A site that mixes oily and charged side chains poses an awkward chemical problem: a binder has to cover the former without stripping water from the latter and leaving them unpaired. The target here, a DUF4332 domain-containing protein from a Deltaproteobacteria bacterium, presented such a surface, mostly on helices. All structures and binding effects described below were inferred by computation, not observed in experiments.

Target sequence: MRHFTAPEQLRSAREGDFSERTVLEQIYGKAVWELLLRNPRVTLPEITRIARNPKVPKPLVELICGNAGWLSNGTLRRSLLKNPQLGGAPLDKVLRAMPKGELAALIRQPSYPQPVRQAIKKLLGR

The starting binder was an antibody Fv: VH: QVQLQQSGAELVKPGASVKLSCKASGYTFTDHKMHWVKQRPGQGLEWIGEIDPDDGETNYNQIFEGKATLTVDKSSTTAYLQLSSLTSEDSAVYYCARREKMALGMGYWGQGTSVTVSS VL: DIVMTQSPSSLTVTAGEKVTMTCKSSQSLYIKRLKKNMLTWYQQIPGQPPKLLIYWGSTRYSGVPDRFTGSGSGTDFTLTISSVQAEDLAVYYCQNTMTLRPTFGVGTKLELK

Folding the sequences together gives this model.
């Protein structure tokens, strides 16, 4: 059934264009996510889709949160803050990327997990 | 052997809701996404959406947003399609279909459930 | 969304004839690194659910007779039945499998005289 070996097909996600990445994700699911995130042409919608998935592996959360350019995007930050896999140092990185006014507003929003709201309170000295 | 067994025909009034079921057997339910497809009498196939039984993630055709709701019950290996605010436009046969790996498409289909909306 | 356009809408033929029908996509379905087209054909016999016939543009699904041939690449695809039999009376649909929102063509209906 396969026209590649599994390692070859996975490596293609790292270099492939948008259509190739989309098909490879359909074929391999979560197994290709790291290679998609390391593709220099990966898009913010792709990154955000991965970041929203409640089963995203914690090492990939760390990879996403280690990219300051990506964290400048508000939609991605808010998706990460709602993900149960976000915690620890990655959570601190996301919060430090946010304007203080936005942080203060998030404390009042019960849609965000309690650990996130508690971390914001600590960051703001509250 | 993979089987998708759908619930029986429905005769319903305009404005009501209906929930159709698709019982899967013969494979690991959480390994494959489940598609839902609409076919009006004498018409072609219209994709409604899909659901990942592993995490409940859904993807809808925008035409069906607000009309269709896809859910699963892992313990009974059953997928559900709920249709709300029924009109005559919703009278159709509804299929569940297993999404095959390797981007093959829909390899296994249920027998279809006929929904008739009449006053 | 990728629009799938099938032609003709119907065909009436005599048993034993060769039949050709086409499917065009609004975007290329060819994936260079896989060397495959993300295009699937279905057969729907009256009163039955669709059955997967051909995938990746040209690969027959298990149990499909070799009189069915898928061909073409990119945006232009053809389904050929080399010698039509009575059990081939059906509507044939093409579908893109390239995106997360698959779309179907409207179908080509095959009838016998």

Residues are numbered sequentially along each chain, and those given no chain label belong to the target. A script made each variant by swapping residues in the template, meaning the best design up to that point.

## Heavy-chain D55G/M102K

Predicted affinity increased greatly with heavy-chain D55G/M102K, and this variant became the template. The aspartate, in CDR-H2, had hydrogen-bonded to N53 and leaned on K55, whereas glycine only grazed P54. In CDR-H3, the methionine had rested against R2 and I27, while lysine hardly reached I27.

Both positions thus gave up contacts, and backbone hydrogen bonds to K55 and Q26 disappeared elsewhere. However, heavy-chain L104 settled onto Q26 and I27. A better-seated CDR-H3 may explain the gain, though neither swap can be credited alone.

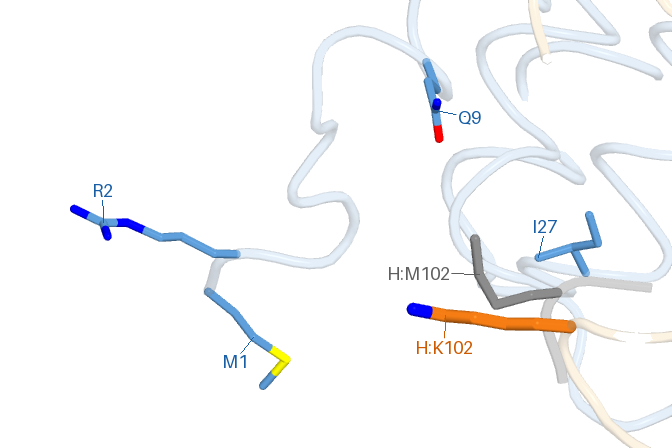
Heavy-chain M102K, with the old side chain in gray, the new one in orange, and target residues M1, R2, Q9 and I27 in blue. Throughout, dashed lines are the polar contacts of just the one model drawn; the discussion ignores those that don't recur across predictions.

## Heavy-chain E57D/R99G

The heavy-chain E57D/R99G variant underperformed badly in silico. In the template, the CDR-H2 glutamate hydrogen-bonded to N53, and the CDR-H3 arginine lay against Q26, bonding to both its side chain and its backbone. The variant could not be placed reliably on the target, so its contacts were unknown. Losing the arginine's hold on Q26 was a plausible cause.

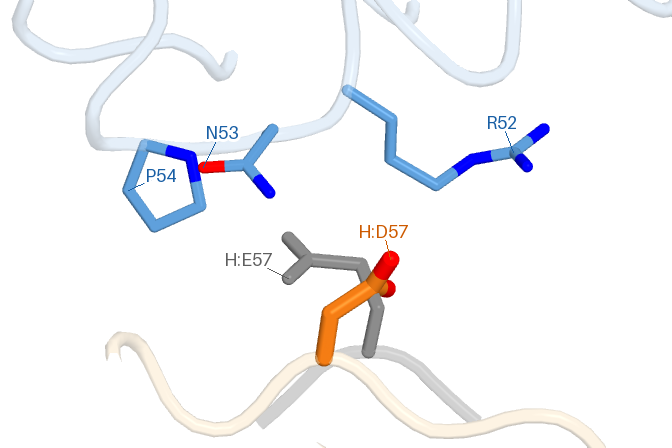
Heavy-chain E57D beside target residues R52, N53 and P54.

## Heavy-chain R99T/light-chain I31N

Combining heavy-chain R99T with light-chain I31N sharply decreased predicted affinity. Threonine, much shorter than arginine, kept no lasting contact with the target. In CDR-L1, isoleucine had covered S19, E20 and V23, but the polar asparagine retained only E20. Nearby light-chain residues picked up packing against L24 and I27, yet light-chain R33 lost its backbone hydrogen bond to E20, and light-chain K35 approached the similarly charged R2. Either swap could have done the damage.

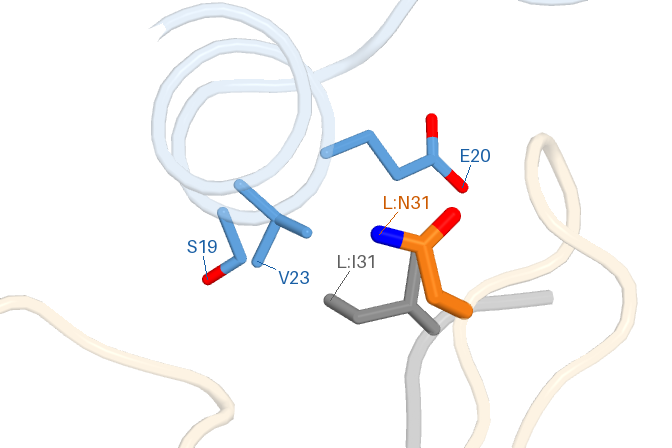
Light-chain I31N with target residues S19, E20 and V23.

## Heavy-chain L104I/light-chain T97S

Heavy-chain L104I and light-chain T97S together brought a large decrease in predicted affinity. The serine, in CDR-L3, formed a backbone hydrogen bond to Q26, which threonine had only brushed. But isoleucine did not keep leucine's place on Q26 and I27, and heavy-chain R99 stopped packing against Q26. Isoleucine branches closer to the backbone than leucine, so shape probably mattered here as well as oiliness.

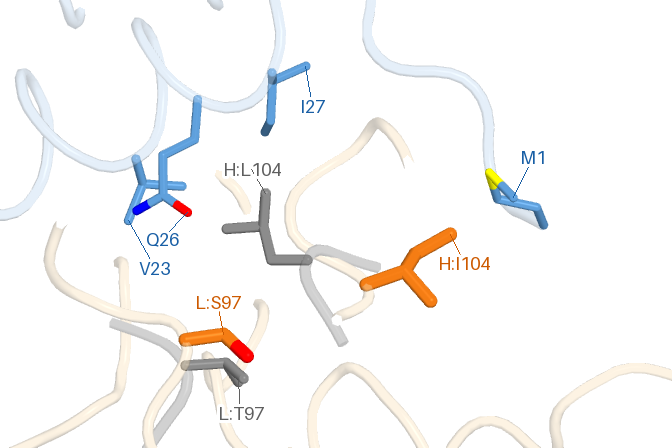
Heavy-chain L104I and light-chain T97S near target residues M1, V23, Q26 and I27.

## Heavy-chain L104F

The single swap heavy-chain L104F underperformed the template by a wide margin in silico. Phenylalanine kept leucine's contacts with Q26 and I27 and added V23, but heavy-chain R99 again lost its packing against Q26. Both replacements for this leucine coincided with that loss, which suggests that it fitted especially well alongside the arginine. Touching more of the target was not enough.

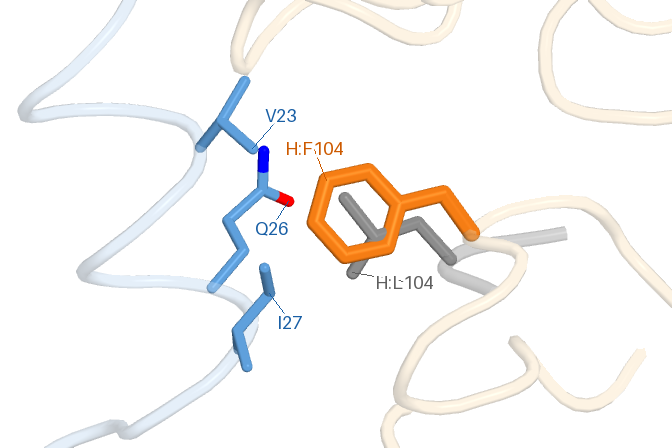
Heavy-chain L104F with target residues V23, Q26 and I27.

## Light-chain L34V/L100D

With light-chain L34V/L100D, predicted affinity decreased steeply. The CDR-L1 leucine had sat against L24, while the shorter valine merely skimmed F4, Q9, V23 and L24. The CDR-L3 leucine had spanned T22, Q26 and R49, and aspartate held on to none of them. The variant probably paid for loosening two packed areas at once.

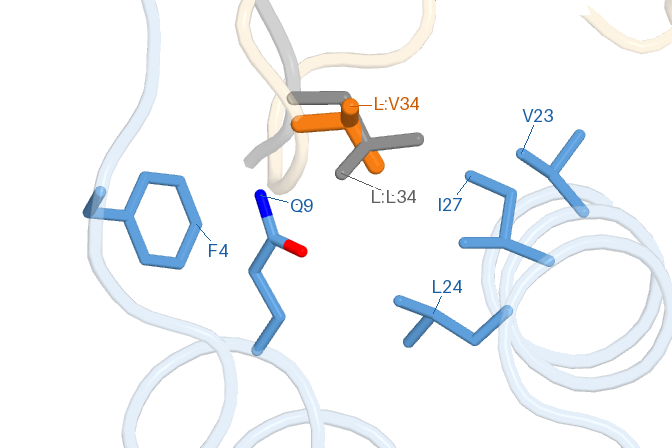
Light-chain L34V among target residues F4, Q9, V23, L24 and I27.

## Heavy-chain K102R

Heavy-chain K102R left predicted affinity essentially unchanged, and the template kept its lysine. Both side chains made only glancing contact with I27. Exchanging one long, positive residue for another apparently mattered little at so loosely engaged a position.

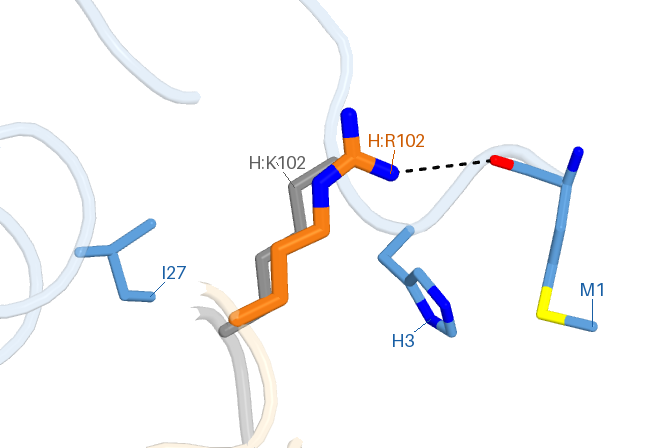
Heavy-chain K102R near target residues M1, H3 and I27.

## Heavy-chain E57N/light-chain M98Y

The variant carrying heavy-chain E57N and light-chain M98Y underperformed in silico. Asparagine lay against R52 instead of bonding to N53 as glutamate had. In CDR-L3, tyrosine kept methionine's contact with S19 and added a hydrogen bond to it.

Elsewhere, heavy-chain D54 lost its salt bridge to K30, and light-chain L100 came off R49. Those losses may have outweighed both the new bond and the easing of a like-charge encounter between heavy-chain K74 and the target's K55.

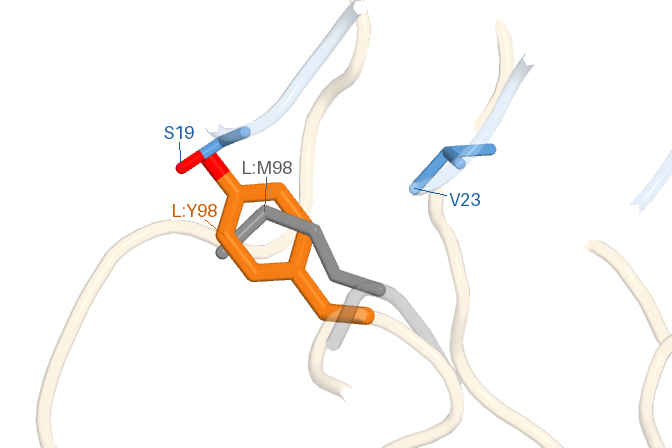
Light-chain M98Y beside target residues S19 and V23.

## Light-chain L100D

On its own, light-chain L100D decreased predicted affinity. Leucine's packing against T22, Q26 and R49 dwindled to faint contact with T22 and Q26. An aspartate might look like a natural partner for R49, but no salt bridge appeared. Even polar side chains offer carbon surface to pack against, and leucine seemed better suited to that than a short acid that is costly to take out of water.

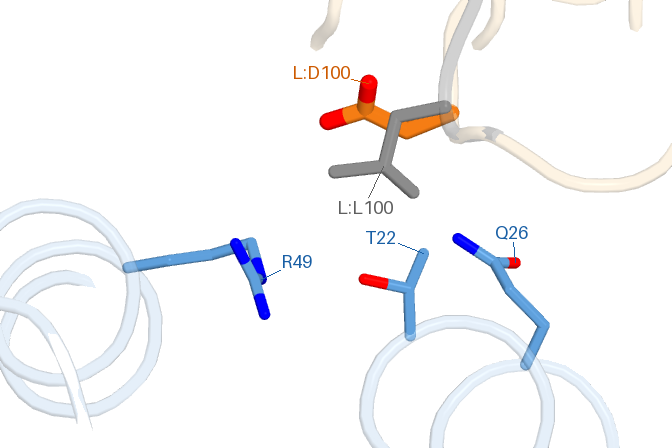
Light-chain L100D with target residues T22, Q26 and R49.

## Light-chain L34F/T99I

Light-chain L34F/T99I underperformed the template in silico. Where leucine had engaged only L24, phenylalanine also reached F4, Q9 and V23. In CDR-L3, threonine had brushed T22 and Q26, and isoleucine brushed only T22. These contacts did not explain the decrease.

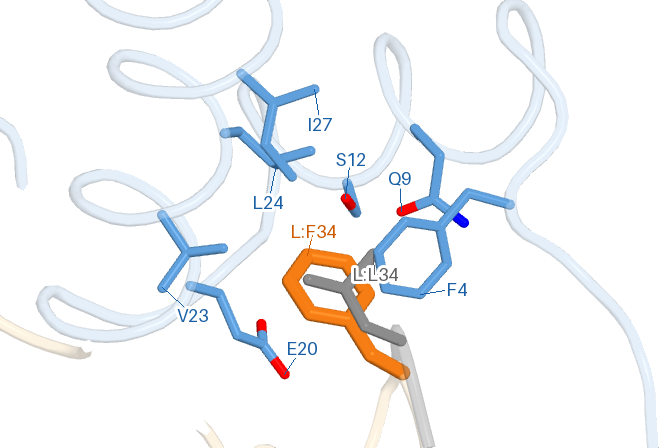
Light-chain L34F among target residues including F4, Q9, V23 and L24.

## Heavy-chain R99S

Predicted affinity decreased with heavy-chain R99S. Serine found no stable contact to replace arginine's packing and hydrogen bonds at Q26. This swap isolated the position, and it agreed with the earlier glycine and threonine variants: small residues probably could not span the distance to Q26, even with a hydroxyl to offer.

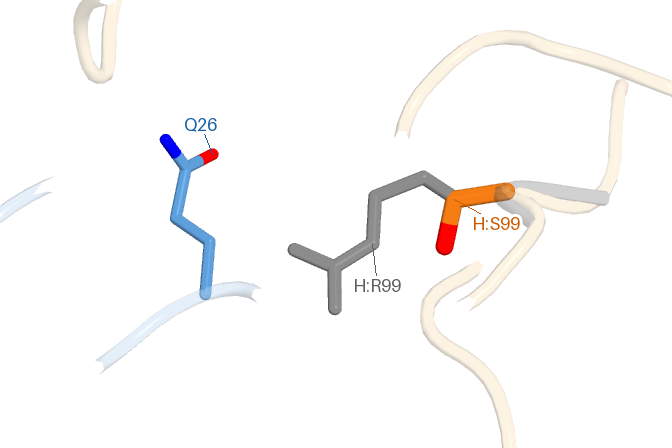
Heavy-chain R99S and target residue Q26.

## Heavy-chain E57D/light-chain I31L

Heavy-chain E57D paired with light-chain I31L roughly matched the template in silico and was not carried forward. Aspartate traded glutamate's hydrogen bond to N53 for a salt bridge to R52. Leucine covered S19, E20 and V23 as isoleucine had, and light-chain W56 gained contact with target residue H3. Since the aspartate was tolerated here, heavy-chain R99G looked the likelier culprit in their earlier pairing.

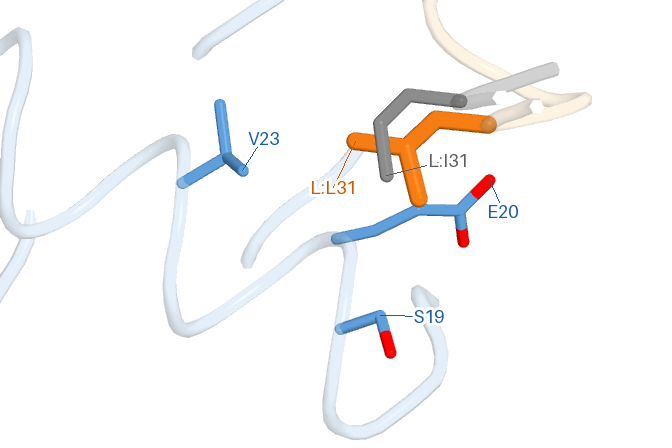
Light-chain I31L with target residues S19, E20 and V23.

## Heavy-chain K101F/light-chain L34F

The variant with heavy-chain K101F and light-chain L34F outperformed the template in silico and replaced it. The CDR-H3 lysine had scarcely touched Q26 and I27, whereas phenylalanine packed against I27 and Y28, and heavy-chain K102 joined it on Y28. The light-chain phenylalanine extended leucine's contact with L24 to F4 and V23. Heavy-chain R99 gave up its packing and its bond to the Q26 backbone, but kept the side-chain bond.

Both rings covered hydrophobic surface, which plausibly paid for those losses. Because light-chain L34F had also appeared in an underperforming pair and neither swap was tested alone, their shares of the gain remained uncertain.

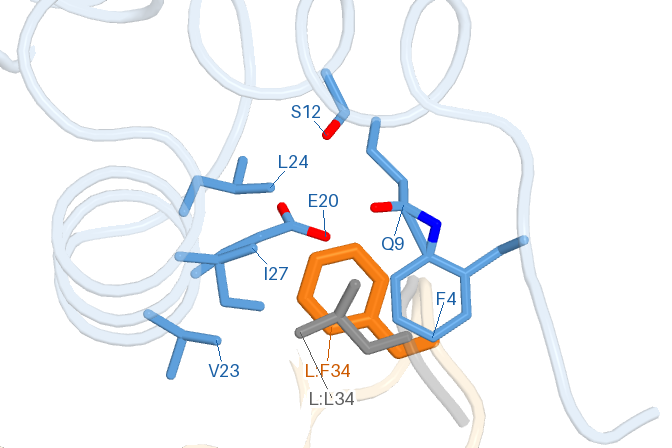
Light-chain L34F with target residues including F4, V23, L24 and I27.

## Heavy-chain E57V

Heavy-chain E57V increased predicted affinity and was kept. In the updated template, glutamate had made a salt bridge to R52 and a hydrogen bond to N53, while valine simply rested against N53. The contacts alone did not explain the gain. Perhaps the polar bonds returned little for the water they displaced, and a compact nonpolar group avoided that cost. That would fit the lack of improvement in the variants with aspartate or asparagine here.

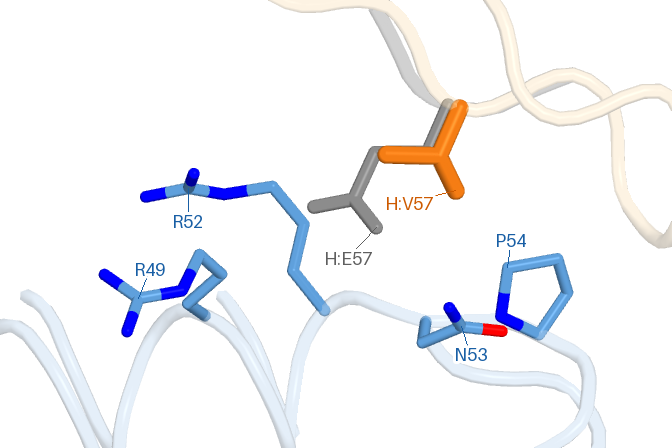
Heavy-chain E57V near target residues R49, R52, N53 and P54.

## What this target wants

The best design carried heavy-chain D55G/E57V/K101F/M102K and light-chain L34F. It far outperformed the starting antibody in silico, and its interface was modelled with confidence.

Its sequence: VH: QVQLQQSGAELVKPGASVKLSCKASGYTFTDHKMHWVKQRPGQGLEWIGEIDPDGGVTNYNQIFEGKATLTVDKSSTTAYLQLSSLTSEDSAVYYCARREFKALGMGYWGQGTSVTVSS VL: DIVMTQSPSSLTVTAGEKVTMTCKSSQSLYIKRFKKNMLTWYQQIPGQPPKLLIYWGSTRYSGVPDRFTGSGSGTDFTLTISSVQAEDLAVYYCQNTMTLRPTFGVGTKLELK

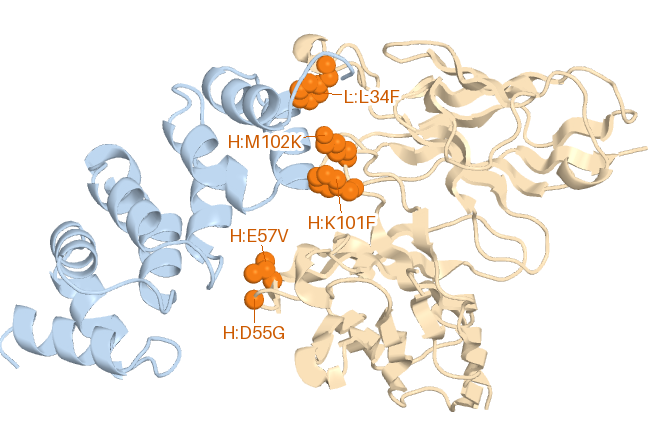
The whole final complex, with the target in pale blue, the binder in pale orange and the side chains that differ from the start as orange spheres.

The predictions favored well-shaped hydrophobic cover along the target's helical stretch from T22 to Y28. That meant leucine at heavy-chain 104 over Q26 and I27, and leucine at light-chain 100 across T22, Q26 and R49. As a pair, phenylalanines were favored at heavy-chain 101, against I27 and Y28, and at light-chain 34, against F4, V23 and L24. Either isoleucine or leucine appeared to suit light-chain 31.

Among polar contacts, the best supported was the reach of heavy-chain R99 to Q26. Salt bridges from heavy-chain D54 to K30 and K55, and from light-chain R33 to E20, also featured in the best design, although neither binder residue was ever swapped. Near N53, the predictions preferred valine at heavy-chain 57, and they favored glycine at heavy-chain 55 in combination with lysine at heavy-chain 102.

The predictions argued against small residues at heavy-chain 99, isoleucine or phenylalanine at heavy-chain 104, and aspartate at light-chain 100. They also cautioned against judging a swap by its new contacts alone, since several variants gained a bond or some packing, lost contacts elsewhere and ended with lower predicted affinity.